Mutating a nanobody against a YqcC family protein

The binder covers a surface of the Teredinibacter turnerae YqcC family protein where a helix lies beside a loop, presenting both hydrophobic and charged side chains. All structures and binding effects here are model predictions, not experimental findings.

Target: MTDKNTQIASLLMDIEYELRTLGVWSSTPPTPEQLASTQPFCIDTMTFVEWTQFVFIPKMLFIVKNAAPLPEKCGVAPMAEEYFRGQQRDITGLLSTMNKLDEVLSAT

Starting nanobody: DVQLQESGGGLVQAGGSLRLSCAASGSSFRPFIMGWWRQAPGKEREFVARIIGGVDILLADSVKGRFTISIDSAENTLALQMNRLKPEDTAVYYCFAVRGKKYWGQGTQVTVSS

Predicted structure:
């Protein structure tokens, strides 16, 4: 396990914490039909926060745990920023954490 | 890399209309999020509109009912239809796109005279 993978795992846990604090962590998982989406971020079948919780975090934890190749690009912070734009929520913590994750994954 | 080119700016009287366009170019570039920000002289850059996945549209309150955002996925071009323009809409309008990070165009000037 590299220092990078340890850092990524910690950031993923922080993202879960931030989503729970925002009150958007769901107990209802998506259906298999929703998970079969071919669109980026599953935009046609679930919300960005559902995608983060049920698709992104589990996939990234699997990658880190199995030392599989990390993705070169992520883009979750810009997506969160645009998804939450105009909502009355303080997402400063979520954005800070997601920006750091995007930076770690974009490093050469 | 990614290049964004705005067009359609100009001078128009209050109450008039303009249509801005933004073409995204670059090999294999297909942005998922696109939109518009604007910056008036002496002010900070202000959000105008964005579209996610071609379907999720958000407009700033100051432009709702007057501006419409759309994307032509076949030509990979973004449009902003601006109706009932006011002097307060005078600004440089910047196209932006997201694919991993944000990309910005060079801006196009819109000037609304009273």
């Amino acid at each position: 396990m590299t220092d990078k993978n340890t850092q990524i795992a910690s950031l993923l846990m922080d993202i879960e914490y931030e989503l729970r604090t925002l009150g958007v962590w769901s107990s209802t998982p998506p259906t298999p039909e929703q998970l079969a989406s071919t669109q980026p971020f599953c935009i046609d079948t679930m919300t960005f926060v559902e995608w983060t919780q049920f698709v992104f975090i589990p996939k990234m934890l699997f990658i880190v745990k199995n030392a599989a190749p990390l993705p070169e690009k992520c883009g979750v912070a810009p997506m969160a920023e645009e998804y939450f734009r105009g909502q009355q929520r303080d997402i400063t913590g979520l954005l800070s954490t997601m920006n750091k994750l995007d930076e770690v994954l974009s490093a050469t | 890399d990614v290049q964004l080119q705005e067009s359609g700016g100009g001078l128009v009287q209050a109450g008039g209309s303009l249509r801005l366009s933004c073409a995204a170019s670059g090999s294999s570039f297909r942005p998922f999020i696109m939109g518009w920000w604007r910056q008036a002289p002496g002010k900070e850059r202000e959000f105008v509109a964005r579209i996610i996945g071609g379907v999720d549209i958000l407009l700033a309150d100051s432009v709702k009912g007057r501006f419409t955002i759309s994307i032509d996925s076949a030509e990979n071009t973004l449009a902003l239809q601006m109706n009932r323009l006011k002097p307060e809409d005078t600004a440089v309008y910047y196209c932006f796109a997201v694919r991993g990070k944000k990309y910005w165009g060079q801006g196009t000037q819109v000037t609304v005279s009273s």

Numbering is sequential along each chain, not an antibody scheme. Mutations are always in the binder, and each design is compared with its parent, the leading sequence at that point.

Q: What do F32L in CDR1 and R50G in CDR2 do?

A: They are predicted to be strongly deleterious. In the parent, F32 rests against target P40, F41, I43 and M79, while R50 forms a salt bridge and a backbone hydrogen bond with target E82. The mutant has no reliable pose, perhaps because it sacrifices both hydrophobic bulk and charge pairing.

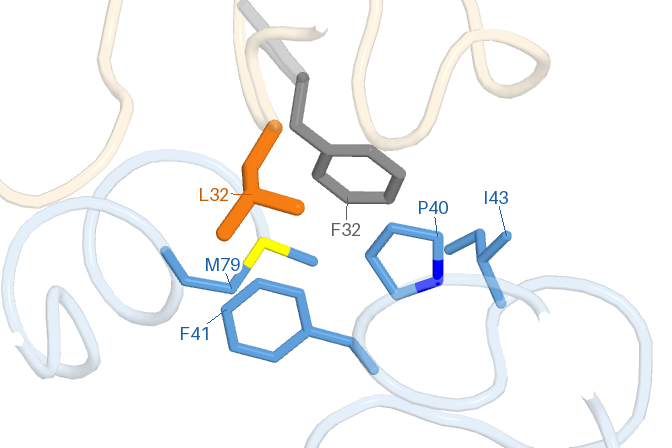
F32L on the parent's pose near target P40, F41, I43 and M79, with the old side chain gray, the new one orange and target residues blue. Each close-up shows one of several predicted models, with close polar atoms joined by dashes; the discussion ignores those that don't recur across predictions.

Q: How do F32L, L58A and V98G fare?

A: A large loss is predicted. Besides F32, they shrink L58 in CDR2, which lies against target R85, and V98 in CDR3, which meets target P78. No dependable pose emerges, plausibly because too much packing is removed.

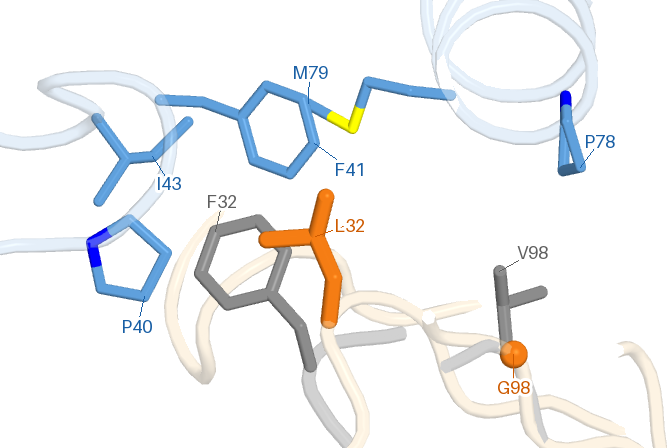
F32L and V98G on the parent's pose, near target P40, F41, I43, P78 and M79.

Q: What about F32I with R50D?

A: This is expected to hurt badly. Isoleucine replaces the ring at 32, and aspartate puts a negative charge where R50 pairs with target E82. Repulsion is a reasonable inference, though the binder cannot be placed with confidence.

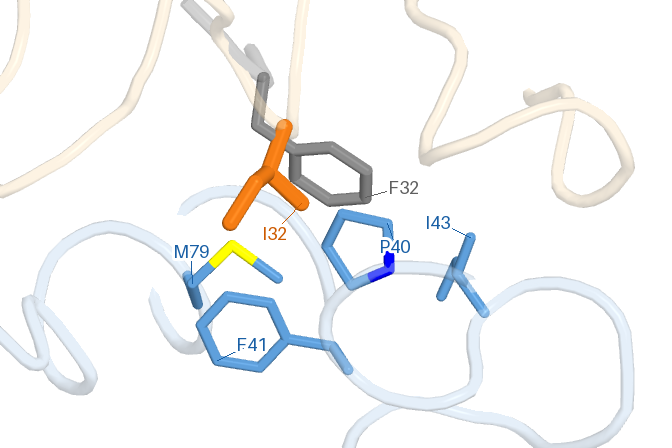
F32I near target P40, F41, I43 and M79.

Q: What follows from S28T in CDR1 and F96H in CDR3?

A: The pair is predicted to be beneficial. Position 28 makes no lasting contact either way, and H96 only grazes target E82, which F96 pressed against. A polar ring may suit that acidic neighbor, but neither mutation is tested alone. Contacts also shift: F32 loosens from target F41, I43 and M79, while P31 and R99 gain target P40 and I52 gains target I43. This becomes the parent.

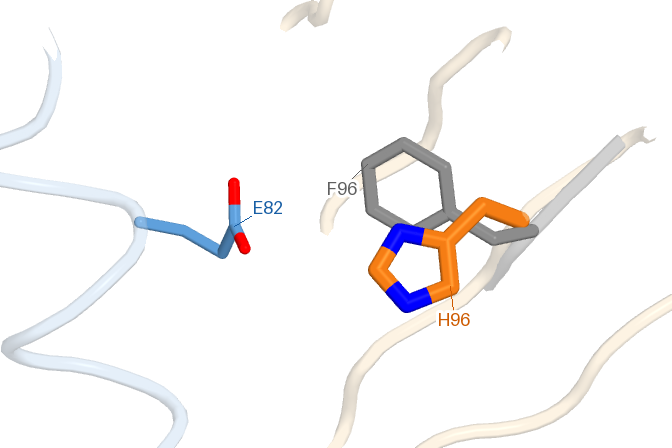
F96H beside target E82, with the old binder laid onto the new pose.

Q: How do I52L and G53T in CDR2 compare with the parent?

A: They are expected to reduce affinity sharply. I52 sits against target I43 and Y83, and G53 skims target I43. The mutant lacks a credible pose, suggesting little tolerance here for a different branching pattern or added bulk.

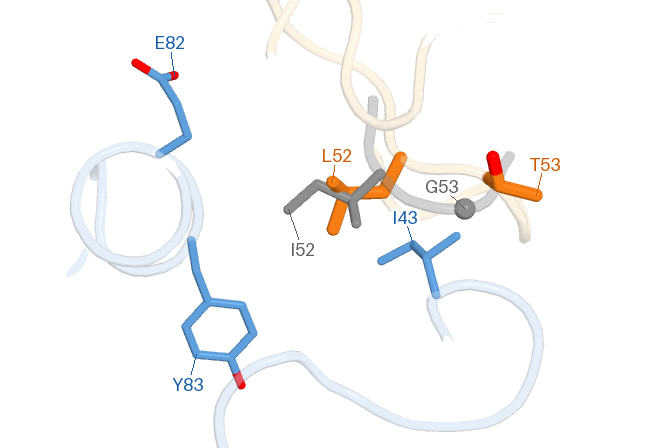
I52L and G53T near target I43, E82 and Y83.

Q: What happens with F32V and G53A?

A: The result is a predicted loss. V32 meets target P40, I43 and M79, where F32 now only brushes I43. A53 stays as marginal as glycine, and P31 loses target P40. These contacts do not clearly explain the decline.

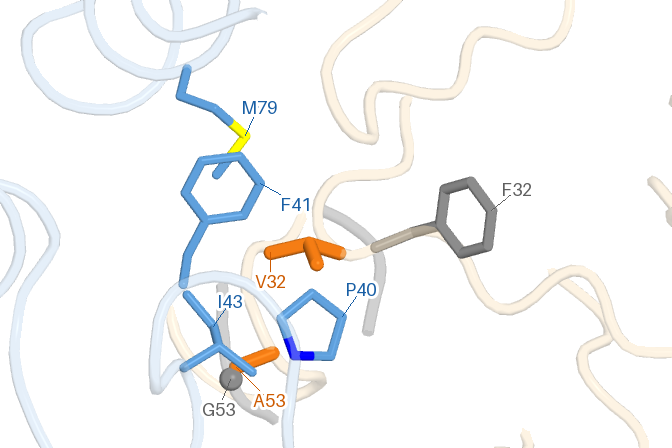
F32V and G53A near target P40, F41, I43 and M79.

Q: What is the effect of I33T in CDR1 with R50E?

A: It is predicted to be severely deleterious. I33 lies across target M79 and E82, and R50 now hydrogen bonds to the backbone of target E82 and Y83. Threonine offers less hydrophobic surface and glutamate cannot donate those bonds, which may be why no convincing pose remains.

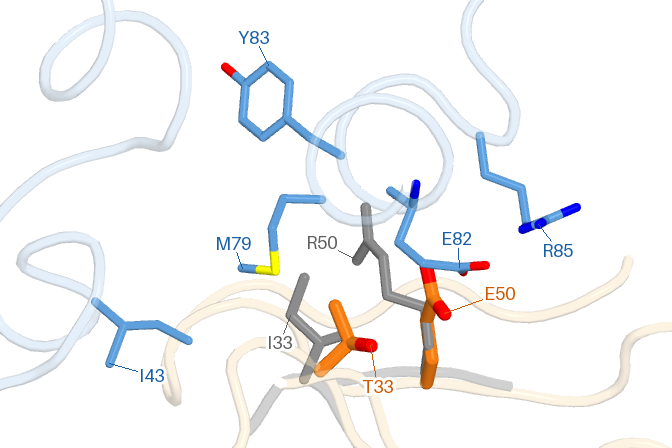
R50E and I33T on the parent's pose, near target M79, E82 and Y83.

Q: Where do P31A, I33H and G53T lead?

A: They bring a steep predicted loss. Alanine removes the CDR1 proline resting on target P40, histidine brings polarity toward target M79, and threonine adds bulk near target I43. With the pose unresolved, the cause cannot be narrowed down.

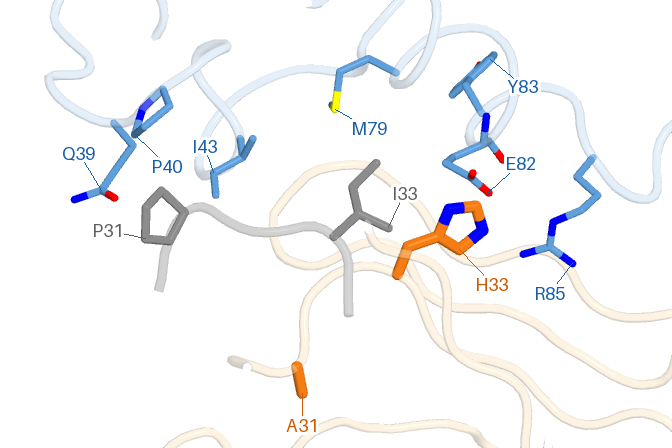
I33H and P31A near target P40, M79 and E82.

Q: What comes of R30Y, V55R and R99N, spread across the CDRs?

A: They are expected to enhance affinity. V55 makes no lasting contact, whereas R55 reaches out and hydrogen bonds to the backbone of target I43. Y30 gives up a faint touch on that residue, and N99 trades arginine's packing against target P40 and F41 for light contact with F41 and M79. The new bond is a plausible contributor, though it is not isolated. All three mutations pass into the new parent.

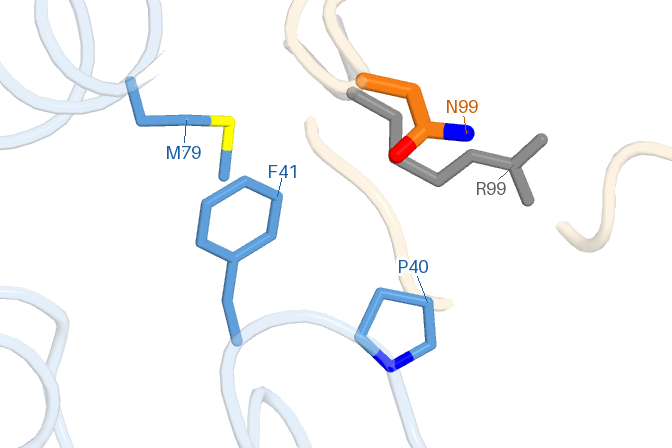
R99N near target P40, F41 and M79.

Q: How does the binder respond to F32W and N99W?

A: They are expected to hurt considerably. Light contacts become firmer, with W32 against target I43 and W99 against target P40 and F41, and V98 gains target M79. However, I52 loses target I43, so the large rings may displace a more useful contact.

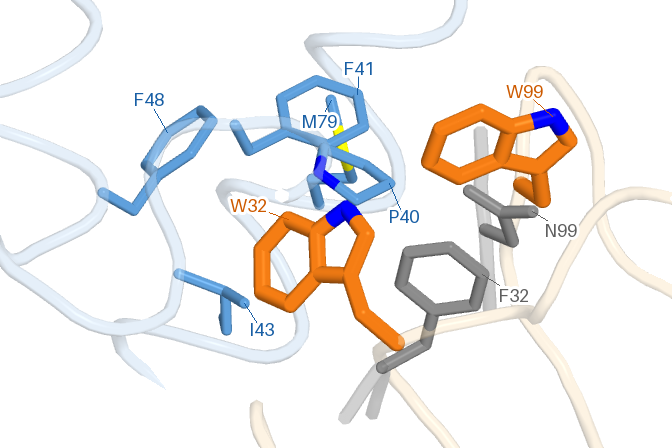
N99W and F32W near target P40, F41 and I43.

Q: What do P31L and the CDR3 mutation G100P do?

A: They are predicted to be deleterious. L31 settles on target Q39 and P100 on target F41, G75 and M79, all only brushed before. N99 also draws closer to target F41 and M79. The added packing does not explain the loss; moving a rigid proline between loops might distort them.

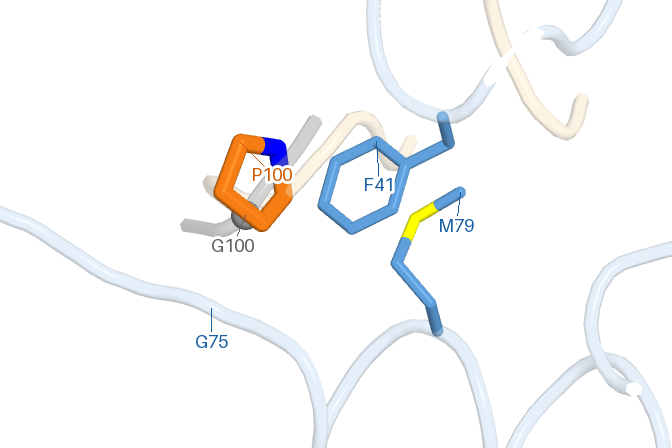
G100P near target F41, G75 and M79.

Q: How do F32I, R50Y and I52M fare together?

A: A major loss is predicted, and the pose becomes uncertain. F32 only skims target I43, but R50 bonds to the backbone of target E82 and Y83, and I52 fits against target I43 and Y83. Tyrosine and methionine probably cannot reproduce that charge and shape.

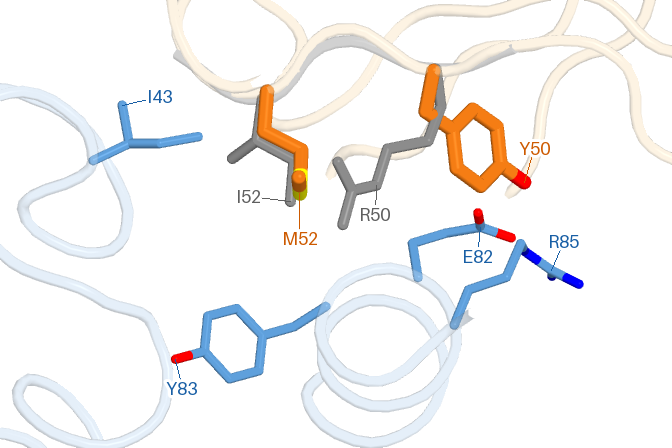
I52M and R50Y on the parent's pose, near target I43, E82 and Y83.

Q: What about I33L, G53S and N99S?

A: Affinity is expected to fall substantially. L33 keeps isoleucine's contacts with target M79 and E82, S53 closes on target I43, and S99 loses asparagine's light contacts. F32 returns to target F41, I43 and M79. This resembles the starting arrangement, which may be less favorable, but the contacts give no clear cause.

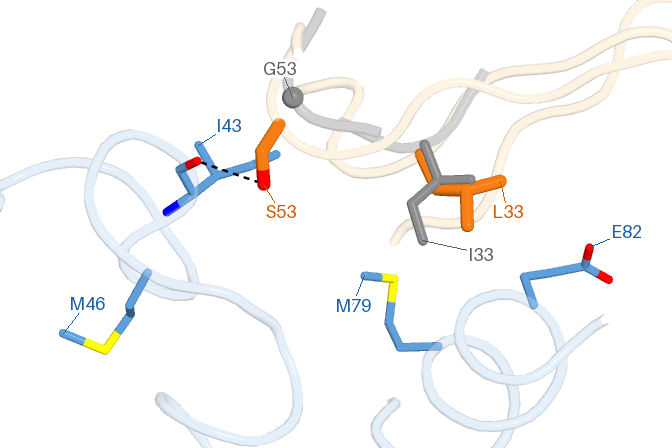
I33L and G53S near target I43, M79 and E82.

Q: What results from P31F, H96F and V98M?

A: They are predicted to be highly deleterious. F31 extends proline's faint contacts to lie against target Q39, I43 and D44. F96 again presses on target E82, and M98 spreads from target P78 to M79 and E82. Meanwhile K102 in CDR3 loses its salt bridge to target E81, which extra hydrophobic contact may not repay.

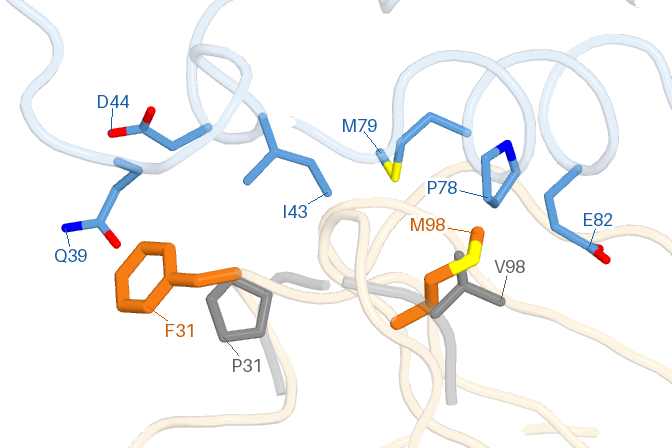
V98M and P31F near target Q39, I43, D44, P78, M79 and E82.

Q: How do I33V and R55F compare with the parent?

A: They are expected to hurt. V33 still meets target M79 and E82, but F55 merely grazes target I43 and D44. A phenyl ring cannot donate arginine's hydrogen bond to the I43 backbone, a likely cost.

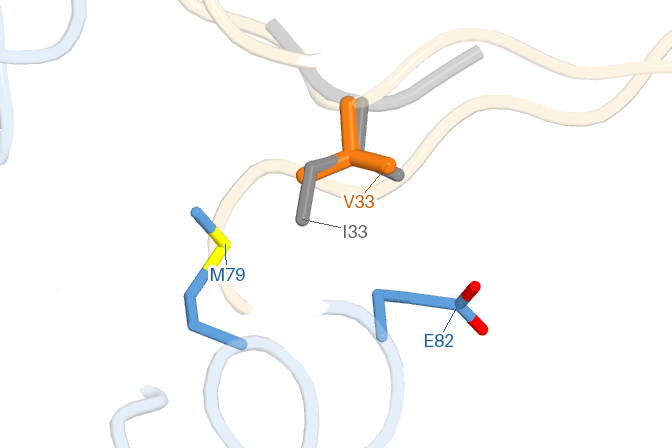
I33V beside target M79 and E82.

Q: What happens with R55Y and L58F?

A: The pair gives a predicted loss. F58 keeps leucine's contact with target R85 and adds G86, while Y55 only brushes target I43. The backbone hydrogen bond is gone, as with R55F, which suggests that it matters.

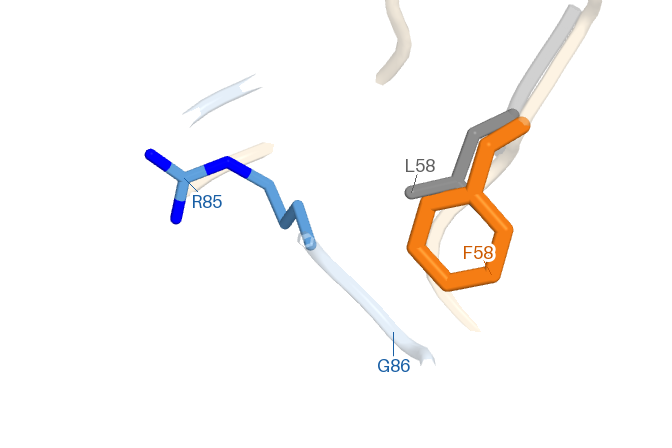
L58F beside target R85 and G86.

The best design overall carries S28T, R30Y, V55R, F96H and R99N. It is predicted to bind far better than the starting nanobody, with moderate confidence in the modelled interface.

Final nanobody: DVQLQESGGGLVQAGGSLRLSCAASGSTFYPFIMGWWRQAPGKEREFVARIIGGRDILLADSVKGRFTISIDSAENTLALQMNRLKPEDTAVYYCHAVNGKKYWGQGTQVTVSS

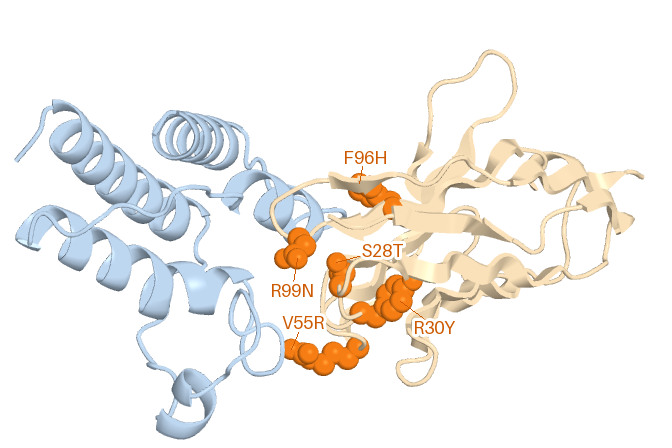
The whole complex, with the target pale blue, the binder pale orange and side chains that differ from the start as orange spheres.

The predictions favor long, positively charged side chains at the polar contacts: R50 for the backbone of target E82 and Y83, R55 for the backbone of target I43, and K102 for target E81. They favor moderately sized, branched hydrophobic residues alongside, with I33 on target M79 and E82, I52 on target I43 and Y83, and V98 on target P78. Framework W37 and F47 join L58 around target R85.

Because mutations always come in groups, lessons about single positions remain inferences. The predictions argue against replacing R50, putting aromatics at 55, adding a side chain at G53, or changing P31, F32, I33 or I52, even conservatively. They also discourage adding bulk just to touch more of the target, since such designs repeatedly gain contacts while losing predicted affinity.